Client: What is the starting design, and how does it sit?
The target, CRISPR-associated protein Cas2 from Hyphomicrobiales: MAVYIVSYDLRAPGRDYSTLYARLGQWKAVRGLESVWFINWDTTPVKIRDDLRQYVDANDLLFVAELKGPSAWSGLYGNAAQMLVTWIDNGSR
The starting 84-residue minibinder: SSPEEGRALNRLFDQAQDIKEEAEERGMSEADIDRLNDLMVEAFSPKASKAQRKAILKKIAAVFEANGYEAEVGDYSLTARPKQ

Here is the predicted structure of the unmutated complex.
Amino acid sequence: MAVYIVSYDLRAPGRDYSTLYARLGQWKAVRGLESVWFINWDTTPVKIRDDLRQYVDANDLLFVAELKGPSAWSGLYGNAAQMLVTWIDNGSR
Amino acid sequence: SSPEEGRALNRLFDQAQDIKEEAEERGMSEADIDRLNDLMVEAFSPKASKAQRKAILKKIAAVFEANGYEAEVGDYSLTARPKQ
Repeated sequence: MAVYIVSYDLRAPGRDYSTLYARLGQWKAVRGLESVWFINWDTTPVKIRDDLRQYVDANDLLFVAELKGPSAWSGLYGNAAQMLVTWIDNGSR
Repeated sequence: SSPEEGRALNRLFDQAQDIKEEAEERGMSEADIDRLNDLMVEAFSPKASKAQRKAILKKIAAVFEANGYEAEVGDYSLTARPKQ
């Protein structure tokens, strides 16, 4: 299991992005910021990017990285901070 | 879809997600959460017609009703509240 950060810049106001959000939910991702999600999953950044790019436009931007080193934050949406602490502790040993 | 429909679908997703998060906090089972997550991908598929989406929203509503909610489904709305 690894922790991934997924970030996007969605550039089409009024476009339906609900499929993108539903797909992230299917992976039990948590939304930590307006355009940033965290996932705890046994996969690769390339697999995440390739799956999600089906649900965005060519002008939209996607970024995926594994969190392997120390992380810091000041406020996150909902329970994302709690989930990150749990996932990072489990993965960091 | 039109910009107005896109905004309505984004709002519809937010409605469903908010109810799901409340139900999770109230103790909805992991199996029901998994089923909701799968149904949401079906409902918000770019290939779903309006009629197909509404049929799937009714399945989503049925999961909430099995978990103690009263739910209503419209073409671009899903509302649910815990029973009194």

Consultant: All structures and binding changes here are computed, not measured. On the binder's first helix, L9 rests on target D16, N10 hydrogen-bonds to the backbone of R15, Y17 and S18, and F13 lies against S18, Y21 and A22. On its second, E30 and D34 form salt bridges with target K28, N37 and D38 hydrogen-bond to G25 and Q26 respectively, and V41 covers A22 and Q26. Binder F44 and P46 meet target S18 and T19. Each mutant is compared with the reference, the best design so far.

Client: What does E4R+G6N+P46A+T79S do to the binder?

Consultant: Predicted affinity decreases sharply, and no reliable pose emerges. G6 skims the target's G14–D16 loop, where asparagine may not fit, and alanine removes the proline ring from T19. Neither is tested alone.

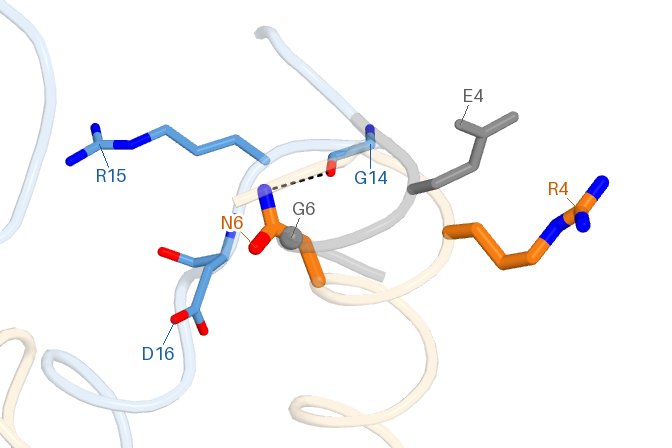
G6N and E4R near target G14, R15 and D16, with old side chains gray, new ones orange and target residues blue. Throughout, dashed lines are the polar contacts of just the one model drawn; the text follows the consensus of the predictions, so the two can differ.

Client: And R7Q+F13H+D38A+F44P?

Consultant: There is a large decrease in predicted affinity, with the placement uncertain. Both phenylalanines facing the target helix go, as does the hydrogen bond to Q26. Proline may also distort the binder's second helix.

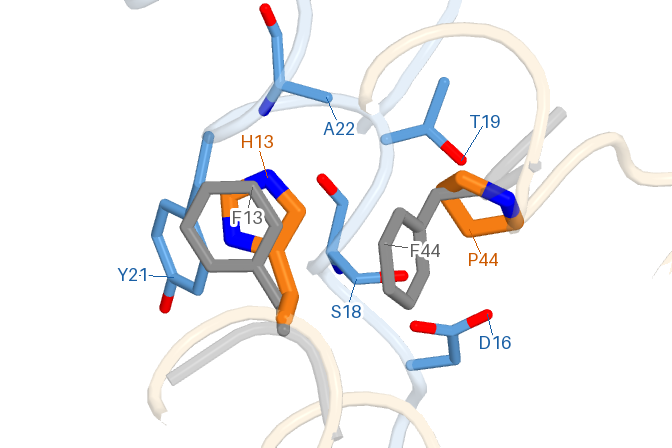
F44P and F13H overlaid on the reference pose, near target S18, T19, Y21 and A22.

Client: How about S1Y+N10E+F13Q+N37S?

Consultant: Predicted affinity decreases steeply, leaving no dependable pose. Binder N10 and N37 both bond to target backbone. Glutamate lacks asparagine's donor group, serine is shorter, and glutamine has no aromatic face, so several losses could contribute.

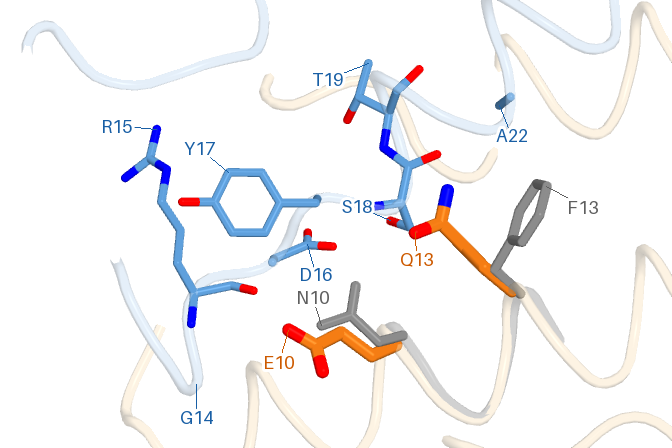
N10E and F13Q overlaid on the reference pose, near target G14–T19 and A22.

Client: What about E30H+M40H?

Consultant: Again predicted affinity decreases greatly, and the model cannot place the binder. Mostly neutral histidine is a poor partner for target K28. M40 only grazes target A22, but might support the binder's fold.

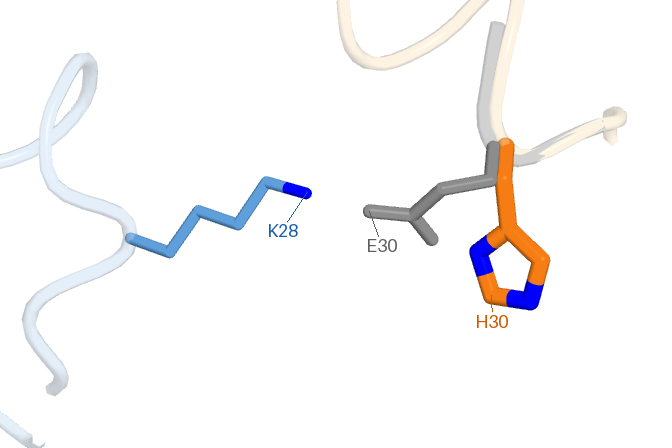
E30H overlaid on the reference pose, beside target K28.

Client: And P3V+R7Y+E30A+P46S?

Consultant: A large decrease in predicted affinity follows, without a clear pose. P3 and R7 merely brush target G14, so losing the acid at K28 or the proline at T19 seems a likelier cause.

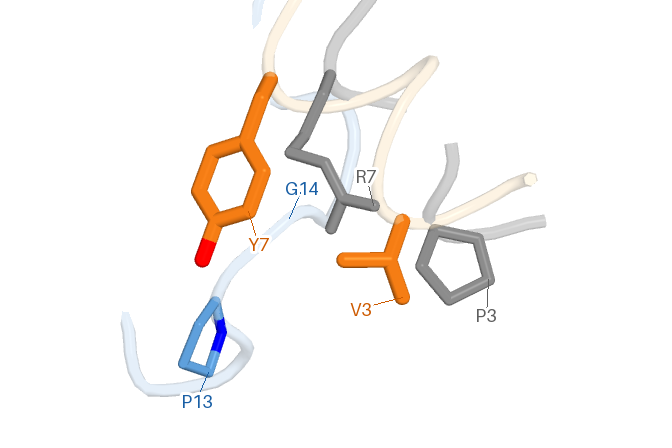
R7Y and P3V near target P13 and G14.

Client: What happens with E4R+A16T?

Consultant: Predicted affinity increases, and this mutant becomes the reference. Neither position holds a steady target contact before or after, so contacts do not explain it. E4R was also in the first mutant, whose decrease therefore probably involves its other mutations.

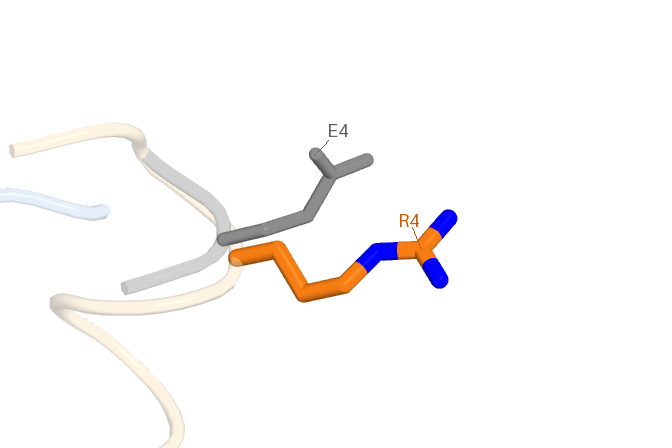
E4R, with no target residue close enough to draw.

Client: From there, R7I+L9M+F13L+E30D?

Consultant: Predicted affinity decreases markedly, and the pose is unresolved. Several swaps look mild, but leucine lacks the flat ring set against target Y21, methionine changes the fit on D16, and aspartate may fall short of K28.

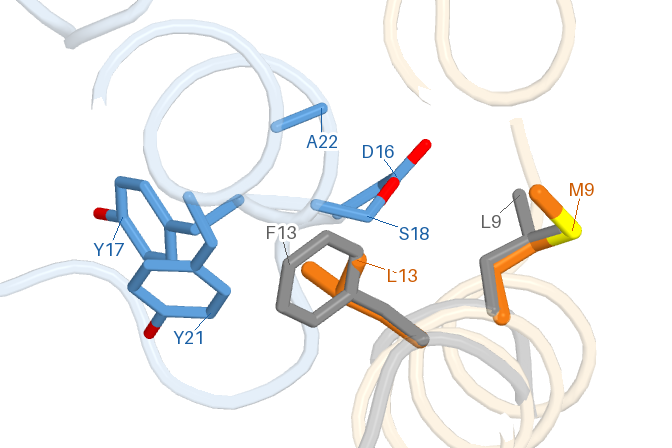
F13L and L9M overlaid on the reference pose, near target D16, Y17, S18, Y21 and A22.

Client: And E22R+M40Q+S45T+L78F?

Consultant: The decrease in predicted affinity is large, with no trustworthy pose. M40 and S45 only skim target A22 and T19, and the others make no lasting contact. The interface explains little; the binder's own core may be disturbed.

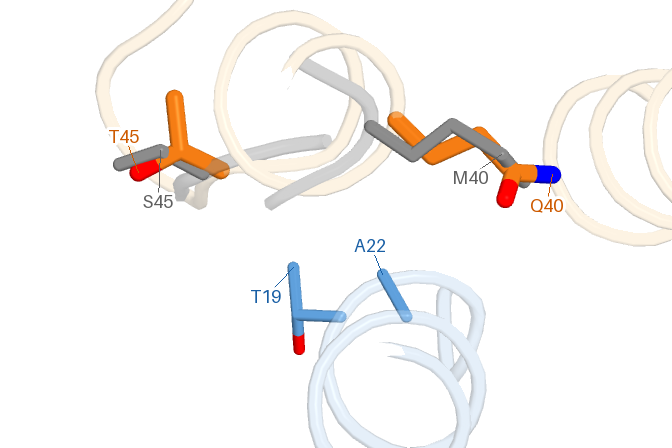
S45T and M40Q near target T19 and A22.

Client: What does R7Y+V41D give?

Consultant: Predicted affinity decreases heavily, and no pose stands out. V41 sits against target A22 and Q26, where partly burying a charge would probably be costly. R7Y could contribute too.

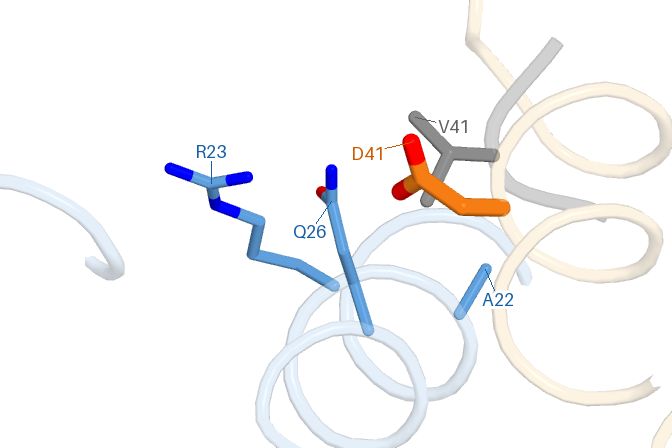
V41D near target A22, R23 and Q26.

Client: And E25N+N37D?

Consultant: Predicted affinity decreases sharply, though the binder still docks. D37 stays against target G25 and Q26 and gains a salt bridge to K28, but loses the hydrogen bond to G25's backbone. That suggests the amide is worth more here than the charge, although E25N, out of contact before and after, may share responsibility.

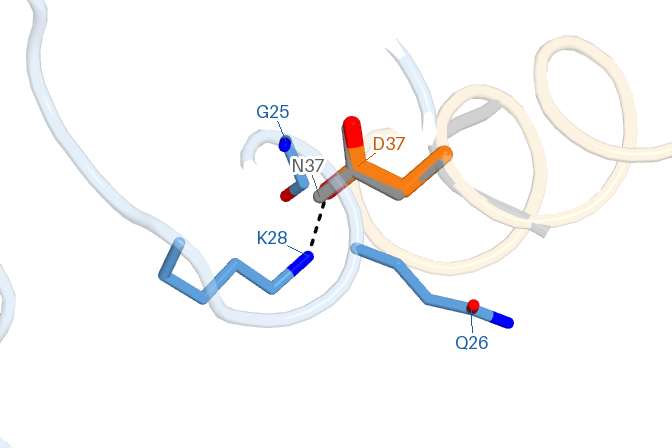
N37D near target G25, Q26 and K28.

Client: How does D34E+M40Q fare?

Consultant: It brings a steep decrease in predicted affinity and no convincing pose. Glutamate keeps the charge for target K28 but changes the reach. Every mutant replacing M40 has fared poorly, hinting that it matters, though it never changes alone.

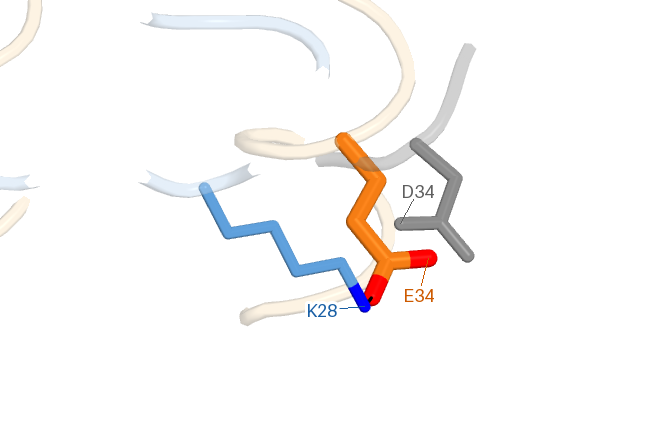
D34E beside target K28.

Client: What about A8Q+D14E+D18T+E24A?

Consultant: Predicted affinity increases greatly, making this the reference, and the pose shifts. D14 only brushed target R31; the longer E14 forms a salt bridge with it, as does the binder's unchanged E21. A24 nestles against target G78 and N79, where glutamate had no steady contact, so a small side chain plausibly lets the helix approach. T18 grazes R31, and Q8 stays clear.

Binder F13 trades target S18 and A22 for W37, N10 settles against Y17, and D34 lets go of K28. No single mutation can take the credit.

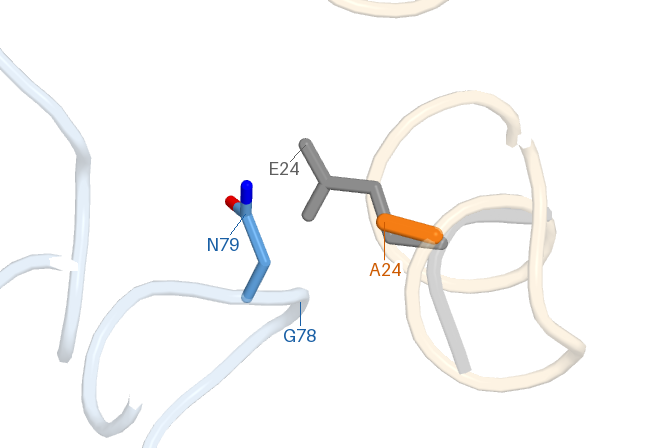
E24A near target G78 and N79, with the old binder overlaid on the new pose.

Client: Next, S2T+L9F+A24N+E25K?

Consultant: Predicted affinity decreases substantially, with no settled pose. In the reference, binder E25 hydrogen-bonds to the backbone of target G78, and lysine cannot act as an acceptor. Asparagine may crowd G78 and N79, and phenylalanine may crowd D16.

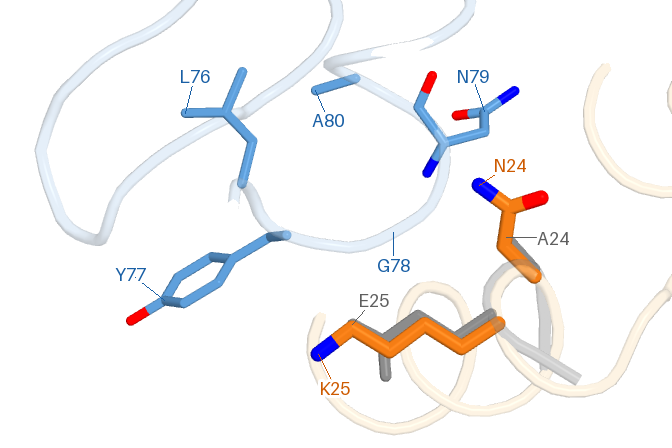
E25K and A24N overlaid on the reference pose, near target L76–A80.

Client: And E14Y+Q17L+E21W+F44L?

Consultant: The result is a large decrease in predicted affinity and an uncertain placement. Both acids paired with target R31 are gone, and tryptophan may be too bulky beside Y77 and G78. Leucine also replaces the ring on S18.

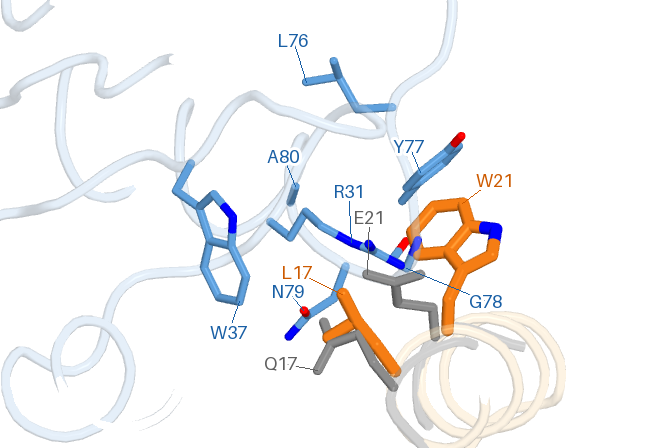
E21W and Q17L overlaid on the reference pose, near target R31, W37 and L76–A80.

Client: What does N10L+E25R do?

Consultant: Predicted affinity decreases strongly, and the binder finds no reliable position. Leucine cannot hydrogen-bond to the backbone of target R15 and Y17, and arginine cannot replace an acceptor at G78. Either loss could matter.

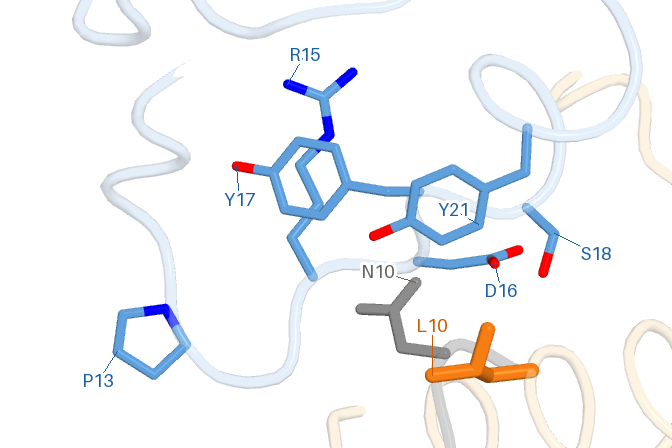
N10L near target P13, R15–S18 and Y21.

Client: And R7F+F13Y+E21S+E25A?

Consultant: Predicted affinity decreases by a wide margin, and the binder slides toward its starting pose. S21 and A25 lose hold of target R31, Y77 and G78, while Y13 leaves W37 and returns to S18 and A22, still touching Y21. F7 rests on target G14, and binder D34 and N37 regain K28 and G25. These gains apparently cannot make up for the losses.

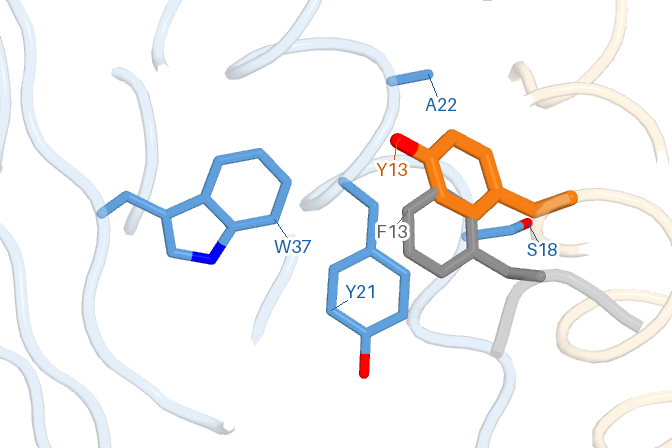
F13Y near target S18, Y21, A22 and W37.

Client: Which design is best overall?

Consultant: The one carrying E4R+A16T and A8Q+D14E+D18T+E24A, with a confidently modelled interface and far higher predicted affinity than the start.
Its sequence: SSPREGRQLNRLFEQTQTIKEEAAERGMSEADIDRLNDLMVEAFSPKASKAQRKAILKKIAAVFEANGYEAEVGDYSLTARPKQ

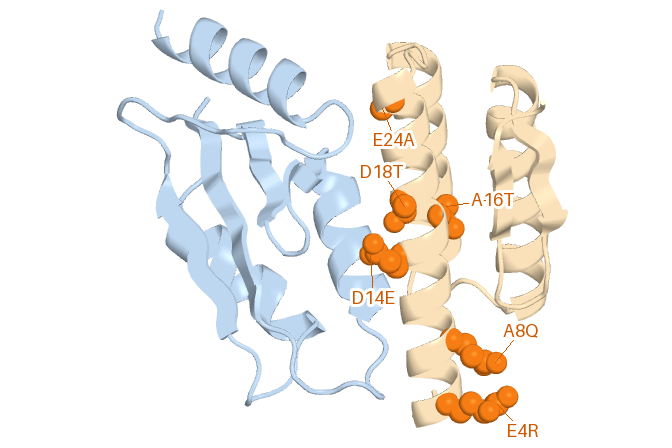
The final complex, with the target pale blue, the binder pale orange and side chains that differ from the start as orange spheres.

Client: So what does this target want?

Consultant: On the binder's first helix, the predictions favor leucine at 9 against target D16, an amide at 10 for the R15 and Y17 backbone, and phenylalanine at 13 against Y21 and W37. They favor glutamates at 14 and 21 for R31, a small residue at 24 beside G78 and N79, and an acceptor such as glutamate at 25 for G78's backbone.

Further along, the best design pairs D38 with target K28 and sets nonpolar V41 on G25 and Q26, F44 on S18 and P46 on T19. The predictions disfavor removing the acids facing R31, adding bulk beside G78, placing a positive charge at 25 or an acid at 37 or 41, and replacing N10, F13 or M40. Since the mutations always come in groups, each of these preferences is an inference.